# Review of a minibinder against an FAD/NAD(P)-binding protein

An arginine on a helix, next to an exposed strand edge, marks this site on an FAD/NAD(P)-binding domain-containing protein from Actinomycetota. All structures here are predicted, and each outcome is computed from them rather than measured.

Target sequence: MAKIPTHDVIIVGGGAAGLSAGLVLARAQADVLIIDSGHPRNAPAHQMHGFLSRDGMDPKGFLEAGRREFVSYNGAIIHSTVSQAAGQAGSFRLTLDDGSAETTRAILVATGLSDDLSLVPGMHERWGTLVHHCPYCHGYEVSSQRISVIGGQAREMSIKQAGLLRRYSDAVTFVTNDIQLEQAERNRLEAIGVRIIEGLVTHLNGAFGTLTSIALSDGSVVDSDAVFIAPTQHPHDTLLRALGCSVSDVSGLVTTDGFGQTSVPGVWAAGNVVSPTAQVITAAGAGGASAIAINGWLLHHDIDAAVAARN

Starting binder, 64 residues: MEEITREEFQELISDPRNEKARRYFERYGSKGARYIFEIERENGQEFLRFSNIDTGNSLEVRLE

Co-folded model of the target and the binder:
């Protein structure tokens, strides 16, 4: 049987981090394969913000342009899911969901995360348009509106969101939902003008998918034109954990150095899989930084092999 | 992307300059599976995609 050719780098995930890394590596003349399942992080938003020179661009079009750039430098993309990864530095084997396999010297995992949107009826259908998670991404678009922040499982982020949103509107309400504020936290929010309403959220109101208010379990409502929530985030780090990458006891995230190298030689991670709060431009930057580190790692091993071959 | 026939696809990948595309098709081109073959020409470059209708998997590469 013919041997399966070994790639220099396989990148798992074709989002901003993966495509940025792929582009750098492909331009560096590495043999790079991206394997992307095509399940981006919650893609209902119609416009992205905060990416320099691409403000307002459709997120799907942004990634499509990135894929074309990567392939134009002889990168290859497989639309498929990696079900298993095993091996060691210089000789990893990745199994795809159809049973086929690829081998590679190094792996970059850029598989992102998913947000748990199951908290409140009416939230899912309004996600990205009337329900948001990032003041930096969409706070401007809801300026001067009645903005509610729903307390969520990411407690600290919920409280921070309420504070940040006061820069955008005088009418910011923090609805505690299932969290309890300490007195110091309450004092700080009230000091900057955030209204606090204690109560469990039951659903969002609005005819035809619009938004008029948040309904509470006691039967009251909170008038709202826009909602922010900090949902629980699930990094897609299964491959990293299966490869034996160390995980932080504090954050629960796979541990990386400043350039995305994990505790497992030959395995890197970048983007939301290890930085859940990273914006698209930051994830793309992390991917590029990891690519340079990977290429340096490849160079080191290629030089060692060439030196050994000269005897 | 513009759909092309299997014959047109096979002619394109038979060119020695397109060995990369041919190697991917040989590895991922299941016998008996149905495929859609597509090409796109942009900025003096050609891009080839083949998609397995039965699995939904696809691959995209640049032609030389």
């Amino acid at each position: 049987m013919a041997k399966i050719p070994t790639h220099d780098v396989i990148i798992v995930g074709g989002g901003a981090a993966g495509l940025s890394a792929g582009l750098v590596l492909a331009r560096a003349q590495a043999d790079v394969l991206i394997i992307d399942s095509g399940h981006p992080r919650n893609a209902p938003a119609h416009q992205m913000h905060g990416f320099l020179s691409r403000d307002g661009m459709d997120p799907k079009g942004f990634l499509e342009a990135g894929r074309r750039e990567f392939v134009s430098y002889n990168g290859a993309i497989i639309h498929s899911t990696v079900s298993q990864a095993a091996g060691q530095a210089g000789s990893f084997r990745l199994t795809l969901d159809d049973g086929s396999a690829e081998t590679t010297r190094a792996i970059l995992v850029a598989t992102g995360l998913s947000d748990d949107l199951s908290l409140v009826p009416g939230m899912h259908e309004r996600w990205g348009t009337l329900v948001h998670h990032c003041p930096y991404c969409h706070g401007y678009e809801v300026s001067s509106q009645r903005i509610s922040v729903i307390g969520g499982q990411a407690r600290e982020m919920s409280i921070k969101q309420a504070g940040l949103l006061r820069r955008y509107s005088d009418a910011v309400t923090f609805v505690t939902n299932d969290i309890q504020l300490e007195q110091a936290e309450r004092n700080r929010l009230e000091a900057i003008g955030v209204r606090i309403i204690e109560g469990l959220v039951t659903h969002l109101n609005g005819a035809f998918g619009t938004l008029t208010s948040i309904a509470l379990s006691d039967g009251s409502v909170v008038d709202s034109d826009a909602v922010f929530i900090a949902p629980t985030q699930h990094p897609h780090d299964t491959l990293l954990r299966a490869l034996g990458c160390s995980v932080s006891d504090v954050s629960g995230l796979v541990t990386t150095d400043g350039f995305g190298q994990t505790s497992v030689p030959g395995v890197w991670a970048a983007g939301n899989v290890v930085s859940p709060t990273a914006q698209v431009i930051t994830a793309a930057g992390a991917g590029g930084a990891s690519a340079i580190a990977i290429n340096g790692w490849l160079l080191h091993h290629d030089i060692d092999a060439a030196v050994a071959a000269r005897n | 992307m513009e759909e092309i026939t299997r014959e047109e696809f096979q002619e394109l990948i038979s060119d020695p300059r397109n060995e990369k595309a041919r190697r991917y098709f040989e590895r991922y081109g299941s016998k008996g599976a149905r495929y859609i073959f597509e090409i796109e020409r942009e900025n003096g470059q050609e891009f080839l995609r083949f998609s397995n209708i039965d699995t939904g998997n696809s691959l995209e590469v640049r032609l030389e």

In the starting model, the binder's third strand pairs with the backbone of target Ile77 and His79. Its second helix lays tyrosines over target Leu33, Ala76, Ile78 and Leu96, and its sheet presents glutamates to target Arg68. Every substitution is made in the binder, on the running best.

Round 1. Arg62 to Tyr replaces a third-strand residue that lies against target Val71 and Ser72 and hydrogen-bonds to Asn74 and the Ser72 backbone. The variant ranks lower, so Arg62 stays. No reliable pose emerges, but a rigid ring may be unable to reproduce the hydrogen bonds of a long, flexible arginine.

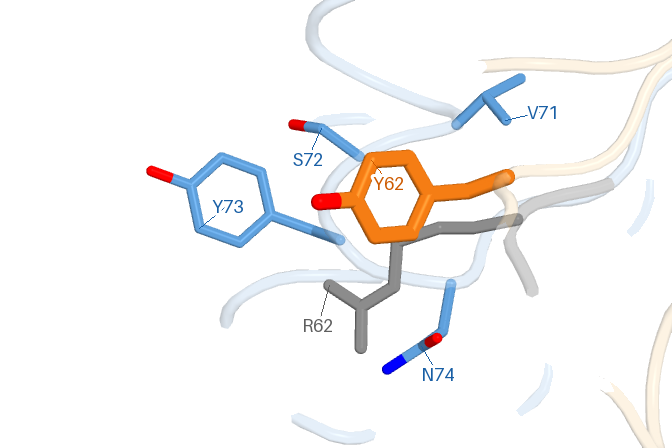
Binder Arg62 (gray) to Tyr (orange), with target Val71, Ser72, Tyr73 and Asn74 in blue. In every panel, a dashed line is a polar contact in that particular model; a bond that most other predictions lack is treated as absent in the text.

Round 2. Arg27 to Lys, on the second helix, comes with Leu59 to Val, on the third strand. The arginine forms a salt bridge with target Glu102, and the leucine rests on target Ile78. The pair comes out far ahead in the prediction and becomes the running best. Lys27 keeps the bridge and adds a hydrogen bond to the target's Ala101 backbone. Val59 only grazes the target, while binder Ser58 and Glu60 gain contacts with target His79. Valine's preference for strands may help the pairing, though neither substitution can be credited alone.

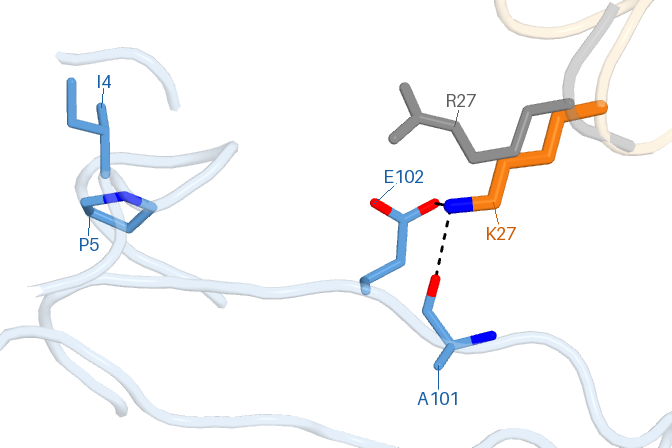
Arg27 to Lys, with target Ile4, Pro5, Ala101 and Glu102.

Round 3. Lys27 to Glu alters the partner of target Ala101 and Glu102, while Glu60 to Trp alters a strand residue bonded to target His79 and the Ile77 backbone. This design ranks far lower and is dropped. Trp60 keeps the backbone bond and spreads across target Glu64, Arg67, Arg68 and Val71, but leaves His79. Glu27 loses both of lysine's bonds. An acid near target Glu102 is a plausible liability, although the bulky tryptophan may contribute.

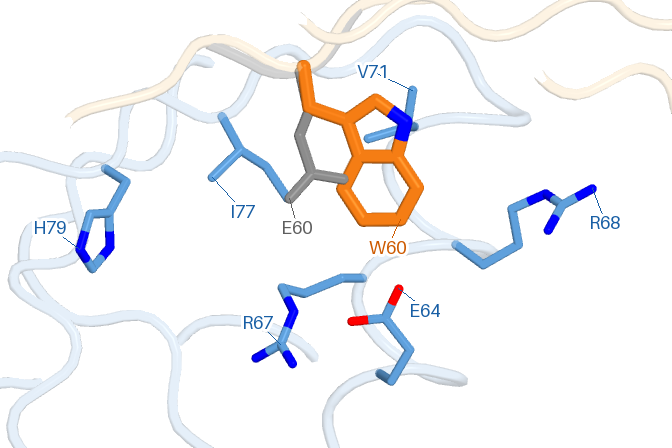
Glu60 to Trp, with target Glu64, Arg67, Arg68, Val71, Ile77 and His79.

Round 4. Glu40 to Pro replaces a first-strand residue that forms a salt bridge with target Arg68. The prediction is about level, and Glu40 is retained. Proline makes no lasting target contact, so this bridge appears dispensable, perhaps because binder Glu42 also pairs with the arginine.

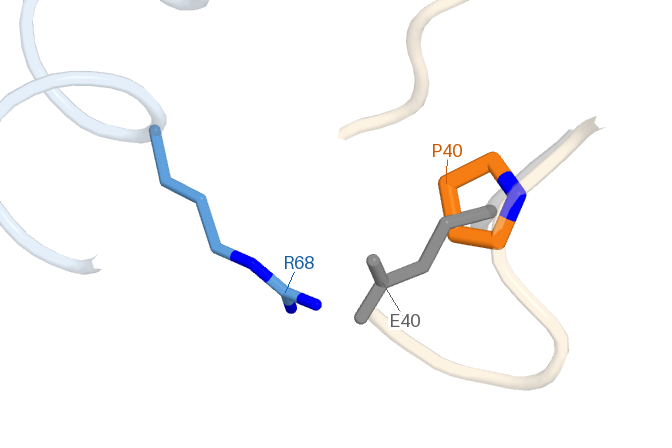
Glu40 to Pro, with target Arg68.

Round 5. Glu19 to Pro, in the second helix, and Gly29 to Val, in the following loop, change residues with no stable target contact. Together they rank higher, and both are carried forward. Neither new residue engages the target. Binder Val61 regains packing on target Ala76, while binder Glu64 loses a hydrogen bond to target Asn74. These shifts hardly explain the gain, which might reflect a stiffer backbone.

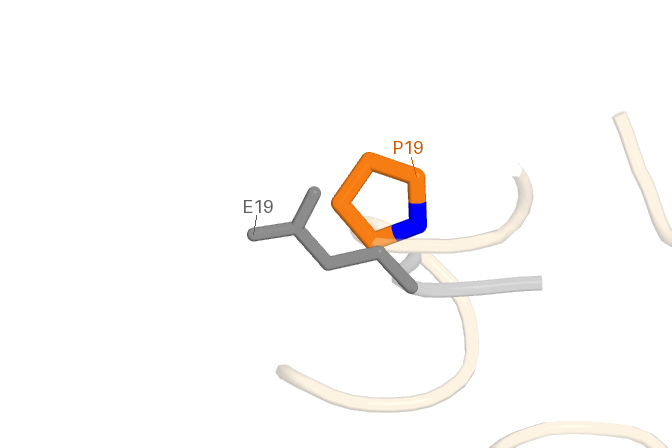
Glu19 to Pro, with no target residue near enough to draw.

Round 6. Glu40 to Lys reverses a charge facing target Arg68, and Val61 to Ala shortens the strand residue resting on target Ala76. The variant falls far behind in the prediction and is set aside. Lys40 puts a positive charge close to the arginine, and Ala61 only brushes the target. Since simply losing the bridge is tolerated in round 4, repulsion, reduced hydrophobic bulk or both are the likelier causes.

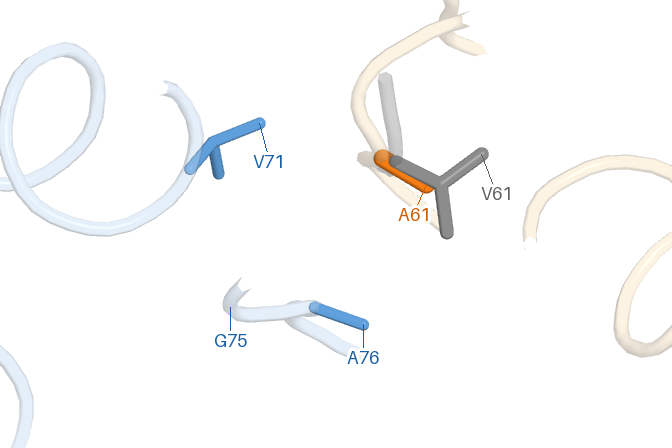
Val61 to Ala, with target Val71, Gly75 and Ala76.

Round 7. Tyr28 to Thr is combined with Ser58 to Ile. The helix tyrosine covers target Ile78, Leu96 and Ser100 and hydrogen-bonds to Glu102, while the serine pairs with target His79. The result ranks far lower, and neither is kept. Ile58 preserves the backbone bond and packing, whereas Thr28 loses touch with the target. The missing ring is the likelier cause, as threonine is too short to cover that patch.

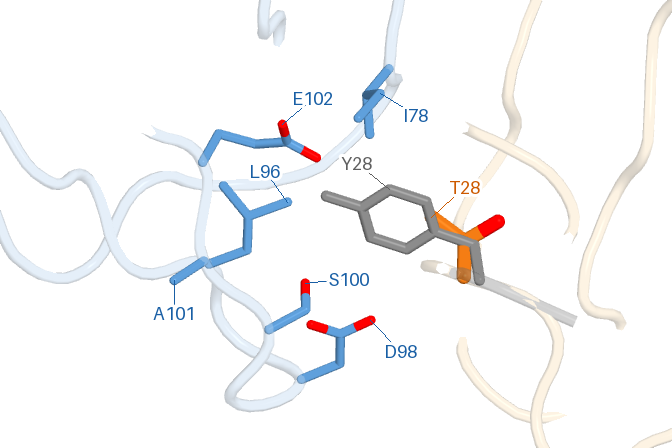
Tyr28 to Thr, with target Ile78, Leu96, Ser100 and Glu102.

Round 8. Arg23 to Tyr changes a second-helix residue that only skims target Thr6, His7 and Asp31. It comes out ahead in the prediction and joins the running best. Tyr23 lies against target Glu102 and hydrogen-bonds to it, and binder Glu64 recovers its bond to target Asn74. The ring probably offers a firmer surface than the mobile arginine while positioning its hydroxyl for the carboxylate.

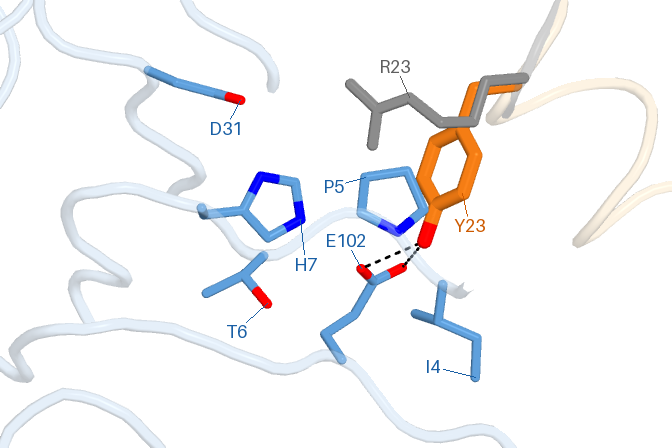
Arg23 to Tyr, with target Thr6, His7, Asp31 and Glu102.

Round 9. Arg17 to Lys affects a loop residue with no persistent target contact, and Asn57 to Asp a strand residue that touches and hydrogen-bonds to target Ser80. The pair ranks far lower, leaving the running best unchanged. The binder cannot be placed with confidence, so contacts offer no explanation.

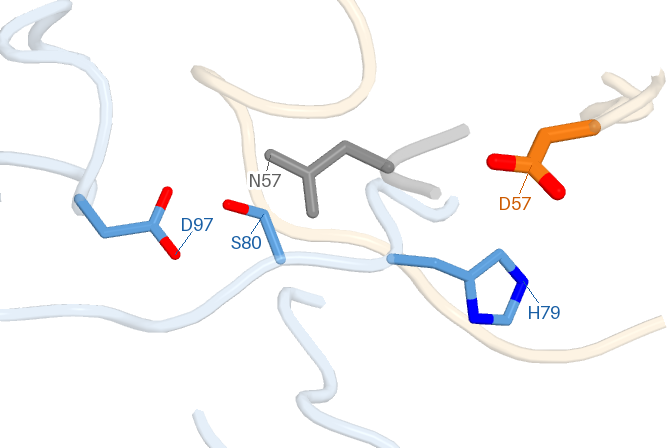
Asn57 to Asp, laid onto the earlier design's pose, with target His79, Ser80 and Asp97.

Round 10. Tyr23 to Glu and Tyr28 to Ser replace both rings that hydrogen-bond to target Glu102, the latter also covering target Ile78 and Leu96. The prediction puts this variant far behind, and both tyrosines stay. Neither new residue holds a target contact, and binder Lys27 loses its bond to target Ala101. Lost aromatic packing fits round 7, and an acid near Glu102 may add to the cost.

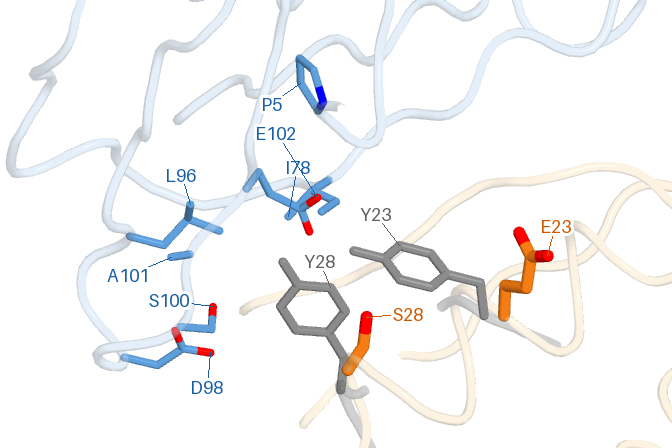
Tyr28 to Ser and Tyr23 to Glu, with target Ile78, Leu96, Ser100 and Glu102.

Round 11. Asn57 to Asp now comes alone, at the contact with target Ser80. It ranks about the same and is not adopted. Aspartate, similar in shape, keeps the hydrogen bond and packing. The drop in round 9 therefore seems to stem from Arg17 to Lys or from the combination, possibly through the binder's own fold.

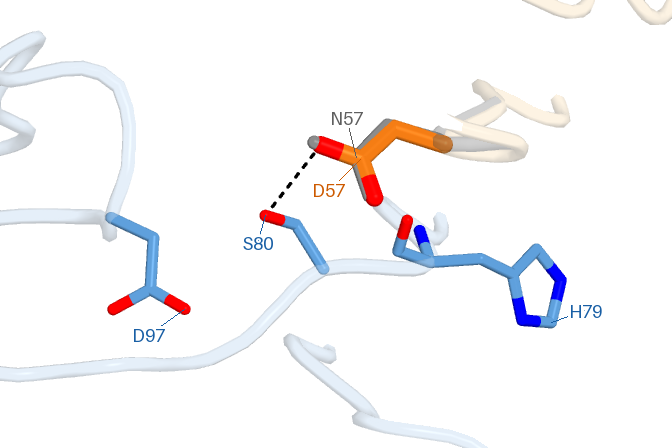
Asn57 to Asp, with target His79, Ser80 and Asp97.

Round 12. Val59 to Thr changes a residue lightly touching target Ile77 and Ile78. Glu64 to Gln changes the binder's last residue, which rests on target Asn74 and hydrogen-bonds to it. The design ranks lower and is discarded. Thr59 keeps the light contact, while Gln64 loses the bond. That bond disappears without evident penalty in rounds 4 and 5, so a polar hydroxyl beside the isoleucines may matter more, though the effects are not separated.

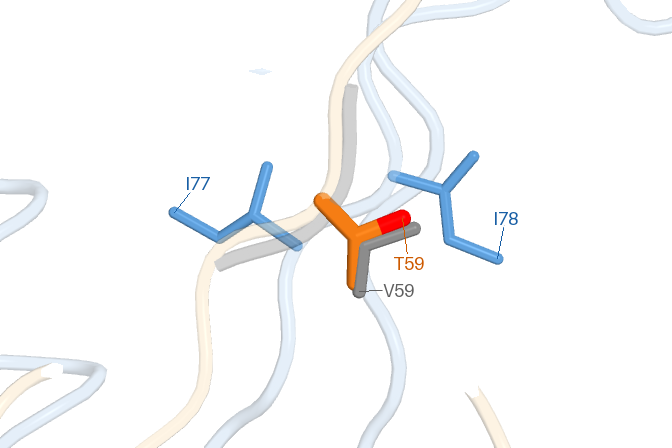
Val59 to Thr, with target Ile77 and Ile78.

Round 13. Asn57 to Asp, facing target Ser80, is paired with Val61 to Leu, facing target Ala76. The ranking hardly moves, and the running best stands. Asp57 holds its contacts, while Leu61 only grazes target Val71, Gly75 and Ala76. Close packing there seems unnecessary, at least with a sizeable hydrophobic residue in place.

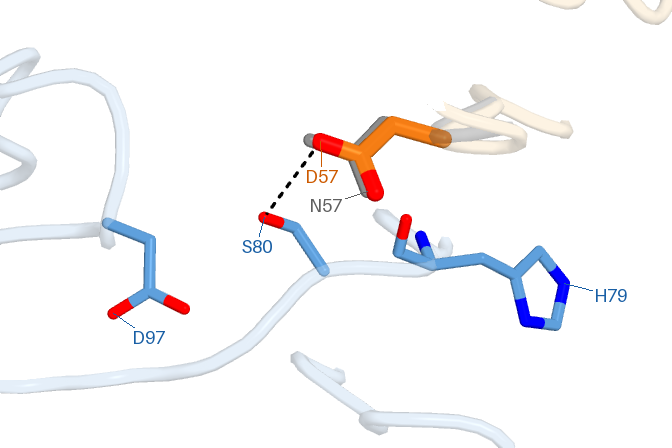
Asn57 to Asp, beside target His79, Ser80 and Asp97.

Round 14. Glu26 to Asp shortens a second-helix residue with no regular target contact, alongside Asn57 to Asp at target Ser80. The two come out about even with the running best and are not kept. Asp26 stays out of the interface and Asp57 preserves the serine contacts, which probably explains the tie.

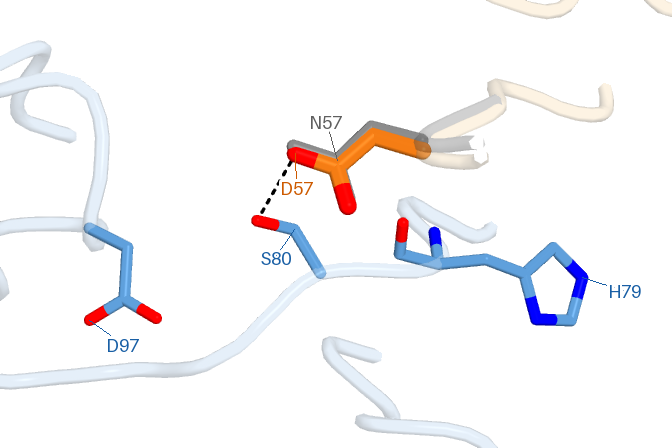
Asn57 to Asp, near target His79, Ser80 and Asp97.

Round 15. Gln45 to Lys replaces a second-strand residue that lies against target Ser72 and hydrogen-bonds to its backbone. The variant ranks about level, so Gln45 remains. Lys45 scarcely reaches the serine, and binder Val61 loses its packing on target Ala76 and binder Glu64 its bond to target Asn74. These contacts appear to contribute little.

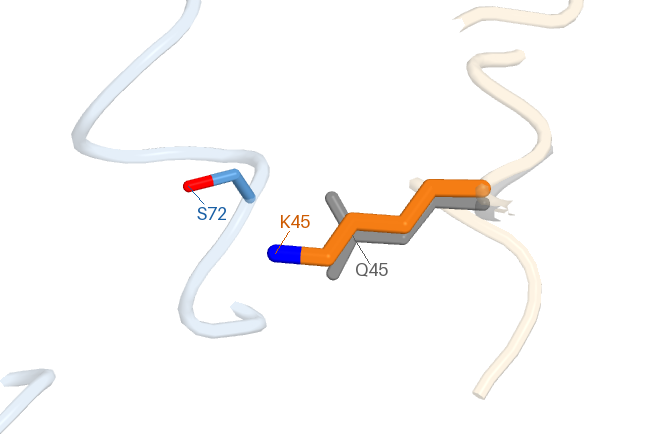
Gln45 to Lys, with target Ser72.

The overall best is the design from round 8, which ranks far higher than the start and has a confidently predicted interface. It carries Glu19 to Pro, Arg23 to Tyr, Arg27 to Lys, Gly29 to Val and Leu59 to Val.

Final binder: MEEITREEFQELISDPRNPKARYYFEKYVSKGARYIFEIERENGQEFLRFSNIDTGNSVEVRLE

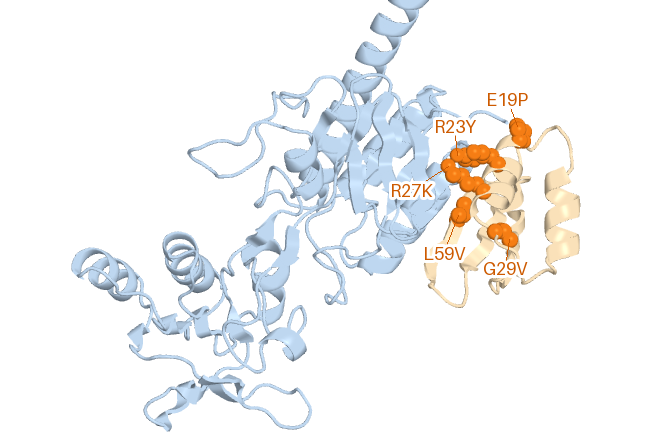
The final complex, with the target pale blue, the binder pale orange and side chains that differ from the start as orange spheres.

The predictions favor a binder that pairs a strand with target Ile77 and His79, through positions 58 and 60, and surrounds target Glu102 with hydrogen-bond donors. On the binder's helix, that means tyrosine at 23, lysine at 27 and a tyrosine at 28 that also covers target Ile78 and Leu96. Along its strand, the favored design has hydrophobic residues at 59 and 61, glutamate at 60 and arginine at 62. Position 57 accepts Asn or Asp, and the polar contacts of binder Glu40 and Gln45 can each be spared. Away from the interface, binder Pro19 and Val29 are favored as a pair, and Arg17 is safest left alone.

The predictions disfavor tyrosine at 62. On the less certain evidence of paired substitutions, they also argue against a small residue at 28, a polar one at 59, acids at 23 or 27, and a positive charge at 40 facing target Arg68.